# Minibinder changes against an Actinomycetes acyl carrier protein

Target, acyl carrier protein from Actinomycetes: MSDTAIDTSAEAIADWLTGRVAYYLDRPADELRPDVKLVEYGLDSVYGMSIITEIEDRYDLELESTLAWDHPTIGAITAYLHGLVGQR

Starting binder: SPKYDYTLKVLNVKKTEEEEGDNTKITIEVEFERIEGGKTEKLNGVLEIDGPKPKAKRYADLTFELFEKFKGKEDEAGDFNIYDLLKPLKLEPQ

This is the structural model for those sequences.
């Protein structure tokens, strides 16, 4: 049970999300800052949509297609997701 | 003004699907206008999504919803350009 549970702490969400963004950008994760807009790293809407579906699968959520417009940084997305998972 | 001498506006979006066993191919067609120097040109864009049914359908639903939300609006405000989505996409199986 405990070894299959997804860690839903803000830190765990940020770490996981940073890794996925780094993957799509083909950049080291340690180059990404939580307060920089994702478009400034060159993330496009194709990878933005892919990230939405990955978040939904990992955290069992249903998200709006405008996620990256509404929450344009890793930090903002993390805070939003952390709030959503805590509500359930 | 923006980086370009034109603006874009979604006019219509439609979705069609061809199922193939556990996979499906979904085509999203977007009709939009380009407005440049007072001239208006109607254009069409196509996104093709091919992959396992649950993944392909969800991606297509999100994409369709996005274009529906921006229908009738000139240019995408904010950080992402939705017209980048008008490229062929093949989703990997889980």
């Amino acid at each position: 049970m405990s070894d299959t549970a997804i860690d839903t702490s803000a830190e765990a969400i940020a770490d996981w999300l940073t890794g996925r963004v780094a993957y799509y950008l083909d950049r080291p994760a340690d180059e990404l800052r939580p307060d920089v807009k994702l478009v400034e790293y060159g993330l496009d809407s194709v990878y933005g949509m892919s990230i939405i579906t990955e978040i939904e699968d990992r955290y069992d959520l249903e998200l709006e297609s405008t996620l990256a417009w509404d929450h344009p940084t890793i930090g903002a997305i993390t805070a939003y997701l952390h709030g959503l998972v805590g509500q359930r | 003004s923006p980086k370009y001498d034109y603006t874009l506006k979604v006019l219509n979006v439609k979705k069609t699907e061809e199922e193939e066993g556990d996979n499906t191919k979904i085509t999203i067609e977007v009709e939009f206008e380009r407005i440049e120097g007072g001239k208006t040109e109607k254009l069409n864009g196509v996104l093709e999504i091919d992959g396992p049914k649950p993944k392909a359908k969800r991606y297509a639903d999100l994409t369709f919803e996005l274009f529906e939300k921006f229908k009738g609006k000139e240019d995408e405000a904010g950080d992402f350009n939705i017209y980048d989505l008008l490229k062929p996409l093949k989703l990997e199986p889980q």

All structures and outcomes here were computed, with nothing measured in a laboratory.

## Helix 1 and the loops

Trial 1 changed the binder's tyrosine 59 to isoleucine and phenylalanine 80 to tryptophan, which was predicted to be advantageous. In helix 1, Tyr59 had packed on target Met49 and hydrogen-bonded to the target's Val46 backbone, whereas Ile59 lay against target Ser50. In the loop, Trp80 kept its predecessor's contacts with target Val39, Ala68 and Trp69 but lost Leu43 and Asp44. Binder Leu47 and Lys55 newly reached target Val46 and Thr53, respectively. The larger ring may have suited its nonpolar patch, but neither change was tested alone. This design became the running best.

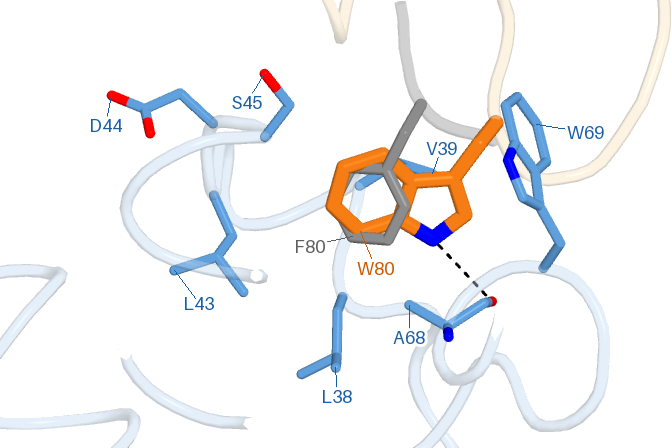
Phenylalanine 80 to tryptophan near target Val39, Ala68 and Trp69, with the old side chain gray, the new one orange and target residues blue. The close-ups each come from a single predicted structure, whose polar contacts are dashed; the text counts only contacts that most of the models share.

Trial 2, lysine 55 to arginine and glutamate 65 to phenylalanine in helix 1, was predicted to be severely damaging. Lys55 had hydrogen-bonded to target Thr53 and formed a salt bridge with target Asp57, while Glu65 had rested on target Ser65. The variant could not be placed reliably, leaving the cause unclear.

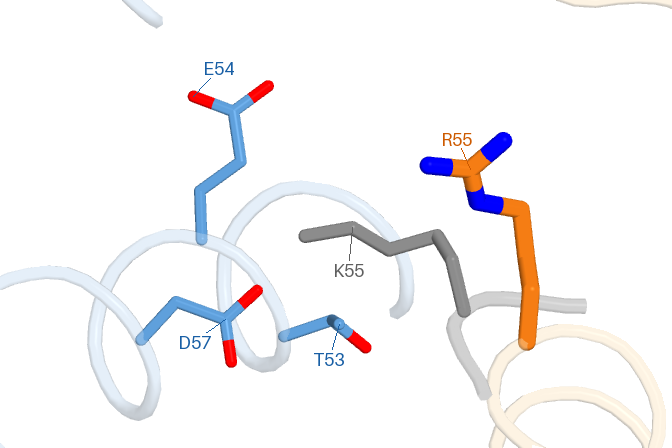
Lysine 55 to arginine beside target Thr53, Glu54 and Asp57.

Trial 3 changed asparagine 12 to serine, aspartate 79 to asparagine and proline 88 to leucine, a set predicted to be damaging. Position 12, in strand 1, made no lasting target contact, and both loop residues tried at 88 touched target Val46. Neutral Asn79 lost the loop's salt bridge to target Lys37, a plausible cost.

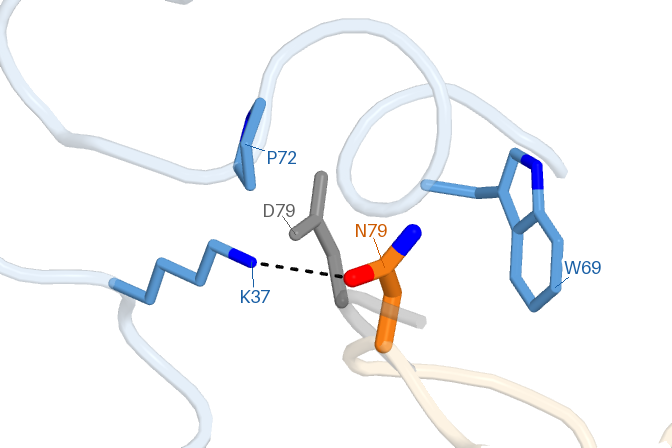
Aspartate 79 to asparagine near target Lys37, Trp69 and Pro72.

In trial 4, glycine 78 to aspartate and asparagine 81 to leucine were predicted to be tolerated. Loop position 78 stayed clear of the target. Leu81 packed on target Trp69, which Asn81 had only grazed, but this brought no evident benefit and the pair was not kept.

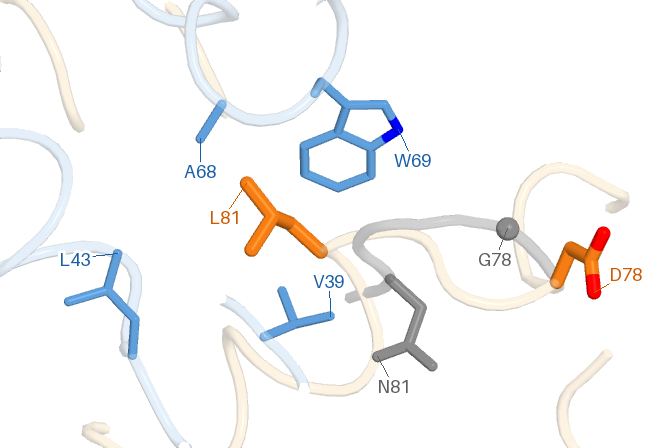
Asparagine 81 to leucine and glycine 78 to aspartate, with target Val39 and Trp69.

## Helices 1 and 2 and the neighboring loops

Trial 5 combined leucine 62 to asparagine, glutamate 65 to isoleucine and aspartate 84 to leucine. It was predicted to be highly damaging, and no dependable complex emerged. Leu62 had sat against target Met49, Ile52 and Ser65, a largely nonpolar site where an amide probably fitted poorly. The other changes, including that of helix 2's Asp84 beside target Val39, may also have contributed.

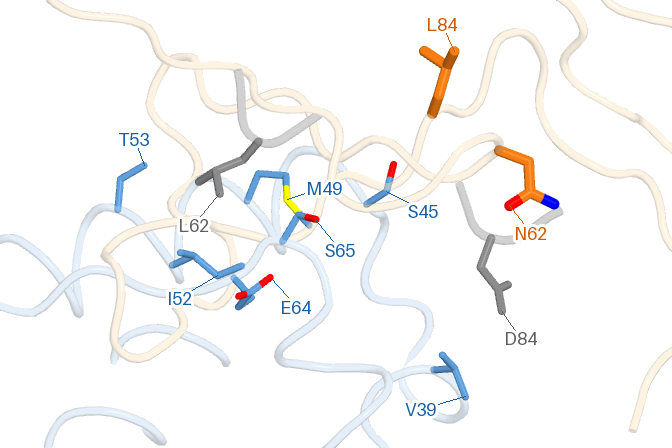
Leucine 62 to asparagine and aspartate 84 to leucine, overlaid on the earlier pose near target Val39, Met49 and Ile52.

Arginine 58 to lysine, leucine 85 to serine and lysine 87 to tyrosine, in trial 6, were also predicted to be very damaging. Arg58 had made both a salt bridge to target Glu56 and a hydrogen bond to the target's Leu63 backbone, a double role harder for lysine's single amino group. In helix 2, Leu85's backbone had bonded to target Ser45, and Lys87 had touched target Asp44. With the variant's placement uncertain, no one change could be blamed.

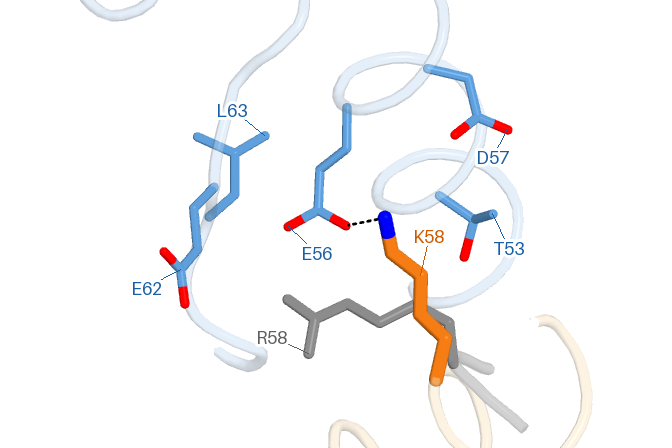
Arginine 58 to lysine near target Glu56 and Leu63.

Trial 7 changed isoleucine 59 to valine, leucine 62 to glutamate and aspartate 84 to arginine, and was predicted to be severely damaging. No credible arrangement was found. A charge against target Met49 and Ile52 would be costly to bury, making Glu62 a likely culprit.

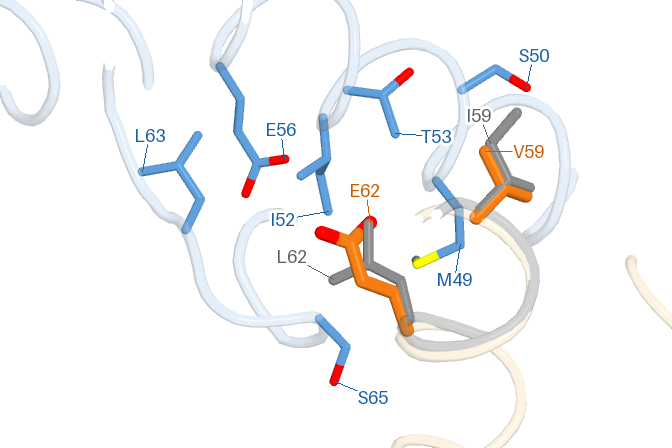
Leucine 62 to glutamate and isoleucine 59 to valine, overlaid on the earlier pose near target Met49, Ser50 and Ile52.

Trial 8 paired aspartate 79 to asparagine with proline 88 to leucine and was predicted to be damaging. Asn79 lost steady contact, including the bridge to target Lys37, and Leu88 shifted from target Val46 to Asp44 and Ser45. These loop changes thus did harm without trial 3's Ser12, perhaps through the lost charge or the loss of proline's rigidity.

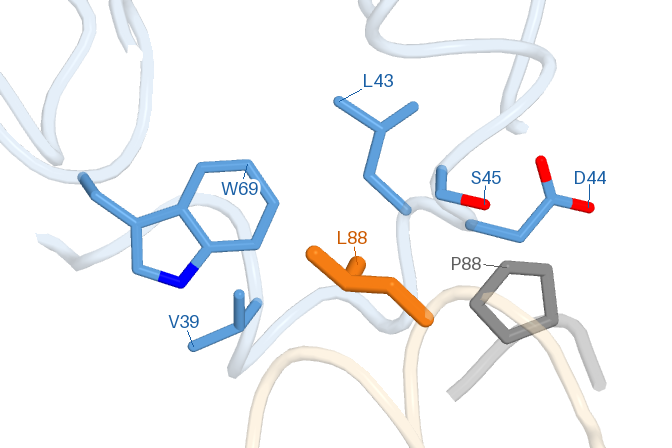
Proline 88 to leucine near target Asp44 and Ser45, with the old binder overlaid on the new pose.

For trial 9, isoleucine 59 to arginine and phenylalanine 70 to lysine were predicted to be strongly damaging, with no reliable docking. Phe70, in helix 1, had packed on target Trp69, and lysine may have been a poor substitute for that aromatic contact. The charge added near target Ser50 could also have mattered.

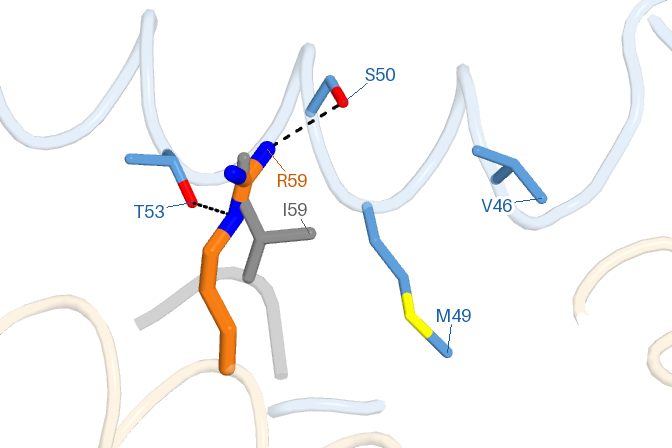
Isoleucine 59 to arginine near target Met49 and Ser50.

Trial 10, asparagine 81 to proline and aspartate 84 to serine, was predicted to be tolerated but was not carried forward. Pro81 made no steady contact, and Ser84 only brushed target Val39, where Asp84 had packed. Both positions appeared peripheral.

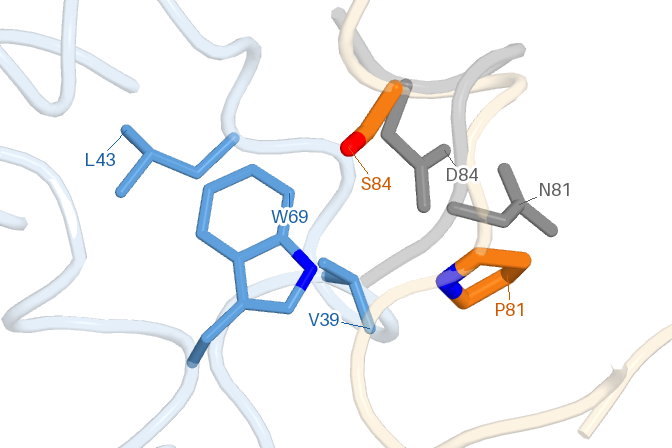
Aspartate 84 to serine and asparagine 81 to proline, with target Val39, Leu43 and Trp69.

## The helix 1 face and position 80

Trial 11 changed isoleucine 59 to methionine, leucine 62 to tyrosine and tryptophan 80 to leucine. The combination was predicted to be highly damaging and gave no trustworthy complex. Tyrosine may have crowded target Met49 and Ile52, while leucine offered target Val39 and Trp69 less surface than tryptophan had.

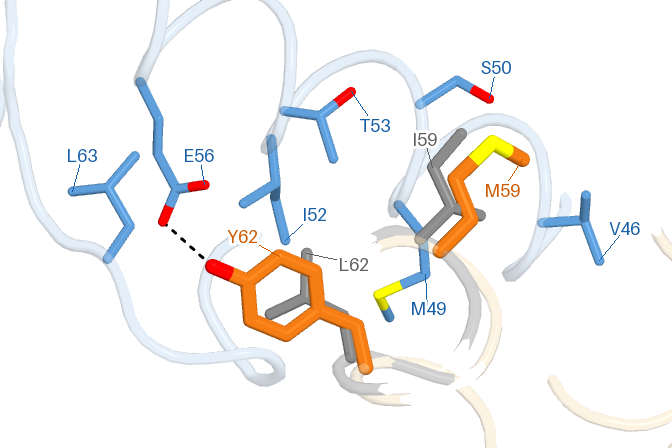
Leucine 62 to tyrosine and isoleucine 59 to methionine near target Met49, Ser50 and Ile52.

In trial 12, glutamate 65 to arginine and leucine 66 to valine were predicted to be damaging. Glu65 had sat near the like-charged target Glu64, yet Arg65 formed no bridge to it and scarcely reached target Ser65. The shorter Val66 kept target Ser65 and Trp69 but exchanged Thr66 for Met49. Binder Lys69 also lost its salt bridge to target Glu64, which may have contributed.

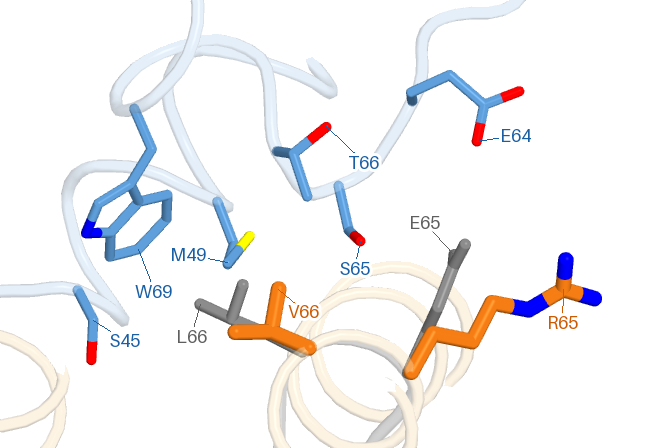
Leucine 66 to valine and glutamate 65 to arginine near target Glu64, Ser65 and Trp69.

Isoleucine 59 to arginine with glutamate 65 to lysine, trial 13, was predicted to be damaging. Arg59 gained a hydrogen bond to target Ser50, but Lys65 hardly met target Ser65 and binder Lys55 left target Thr53. Since a complex still formed with Arg59, the loss of Phe70 became the likelier reason for trial 9's larger drop.

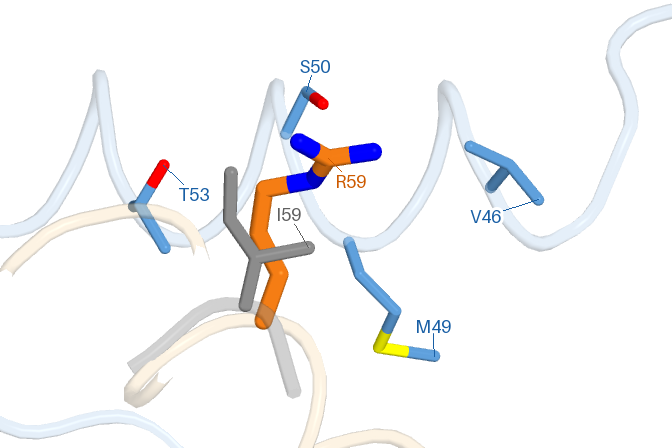
Isoleucine 59 to arginine beside target Ser50 and Thr53.

Trial 14, isoleucine 59 to serine and glutamate 65 to lysine, was predicted to be severely damaging. Ser59 only skimmed target Met49, and the bonds from binder Lys55 to target Thr53 and binder Lys69 to target Glu64 disappeared. Only position 59 differed from trial 13, suggesting that serine was too small there.

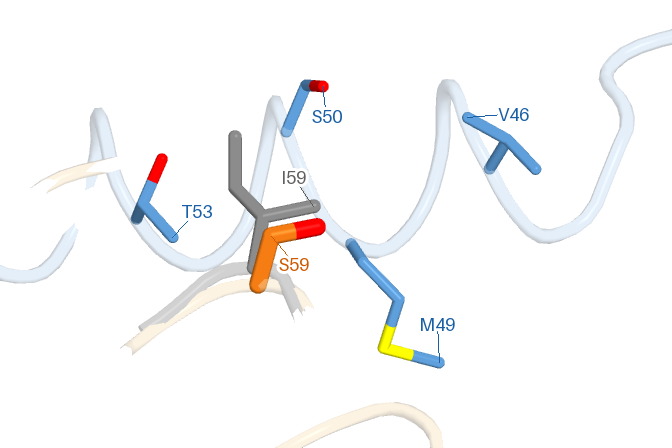
Isoleucine 59 to serine near target Met49 and Ser50.

Trial 15 changed lysine 55 to arginine, leucine 62 to phenylalanine and tryptophan 80 to valine, and was predicted to be very damaging. Arg55 bonded to target Tyr24 and Ser50 instead of Thr53 and Asp57. Phe62 spread onto target Thr53, Glu56 and Glu64, while binder Arg58 lost its bond to the target's Leu63 backbone, possibly through crowding. Val80 retained only target Trp69.

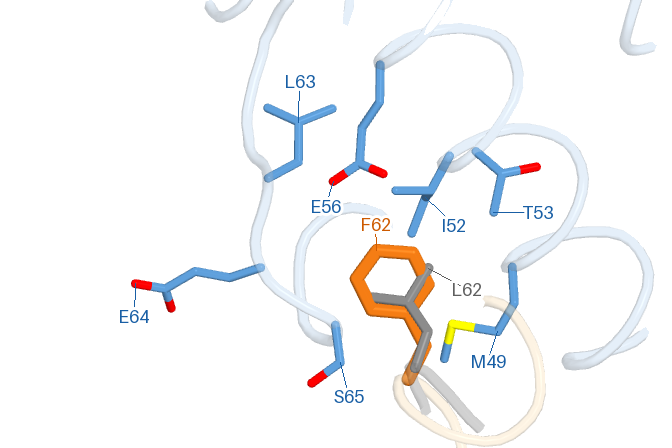
Leucine 62 to phenylalanine among target Met49, Ile52, Glu56 and Ser65.

In trial 16, leucine 62 to glutamine and lysine 69 to leucine were predicted to be strongly damaging, leaving the binder without a convincing placement. Glutamine put a polar group where leucine had met target Met49 and Ile52, and Leu69 could not form a salt bridge to target Glu64. Either could explain the result.

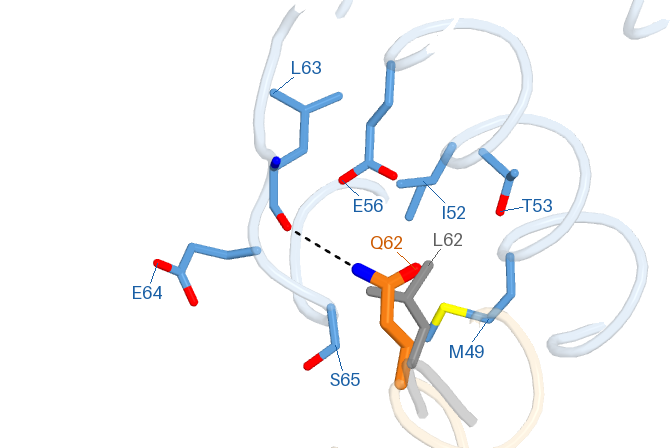
Leucine 62 to glutamine near target Met49 and Ile52.

Trial 17, isoleucine 59 to methionine and leucine 66 to phenylalanine, was predicted to be tolerated and was not retained. Met59 stayed on target Ser50. Phe66 kept leucine's contacts, adding target Met49 and a backbone hydrogen bond to target Ser65. Binder Lys55 lost target Thr53 and Asp57, perhaps offsetting those gains.

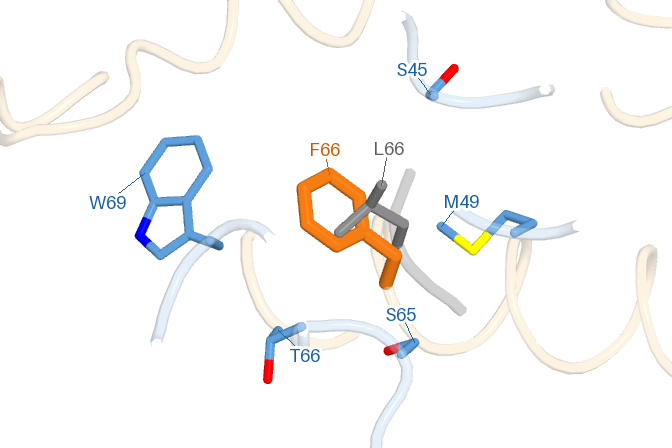
Leucine 66 to phenylalanine near target Met49, Ser65 and Trp69.

Trial 18 changed isoleucine 59 to leucine, threonine 63 to leucine and glutamate 65 to aspartate, and was predicted to be advantageous. Leu59 packed on target Met49 rather than Ser50. Binder Thr63 had only grazed that methionine, but its replacement covered target Ser45, Val46 and Met49, and binder Leu66 reached the methionine too. Asp65 hydrogen-bonded to target Ser65, though it remained near target Glu64. Fuller nonpolar packing and the new bond probably outweighed binder Lys55 and Arg58 leaving target Thr53. All three changes were kept, with their separate contributions unresolved.

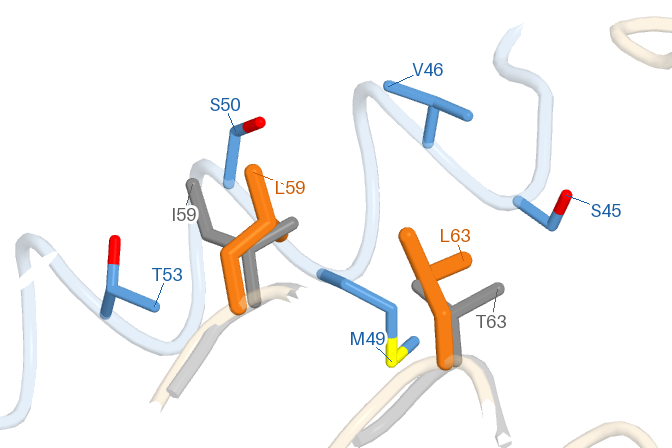
Isoleucine 59 to leucine and threonine 63 to leucine near target Ser45, Val46 and Met49.

## The interface as a whole

The overall best design came from trial 18 and carried Leu59, Leu63, Asp65 and Trp80. It was predicted to be far better than the start, with a confidently modelled interface.

Final binder: SPKYDYTLKVLNVKKTEEEEGDNTKITIEVEFERIEGGKTEKLNGVLEIDGPKPKAKRLADLLFDLFEKFKGKEDEAGDWNIYDLLKPLKLEPQ

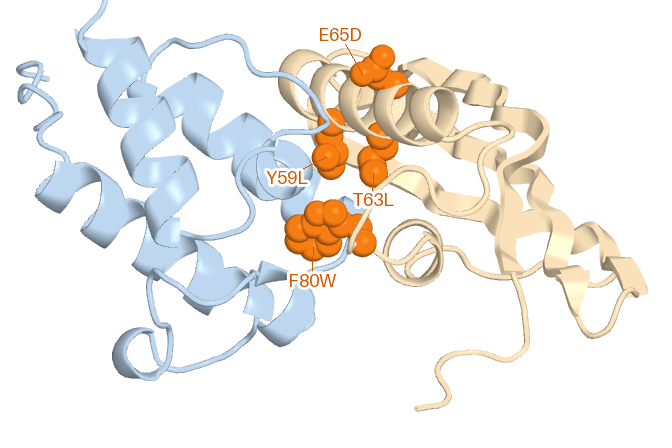
The final complex, with the target pale blue, the binder pale orange and side chains differing from the start as orange spheres.

The predictions favored a nonpolar helix 1 face, with leucines at binder positions 59, 62, 63 and 66 around target Met49, and aromatic Phe70 and Trp80 against target Trp69. Around this core, they favored binder Arg58, Lys69 and Asp79 paired with target Glu56, Glu64 and Lys37, respectively, and a short acidic side chain at 65 bonding to target Ser65. Binder positions 78, 81 and 84 appeared more permissive.

Although changes always came in groups, the predictions argued against polar, charged or aromatic replacements for binder Leu62, serine or arginine at 59, basic or hydrophobic residues at 65, and smaller aliphatic side chains at 80.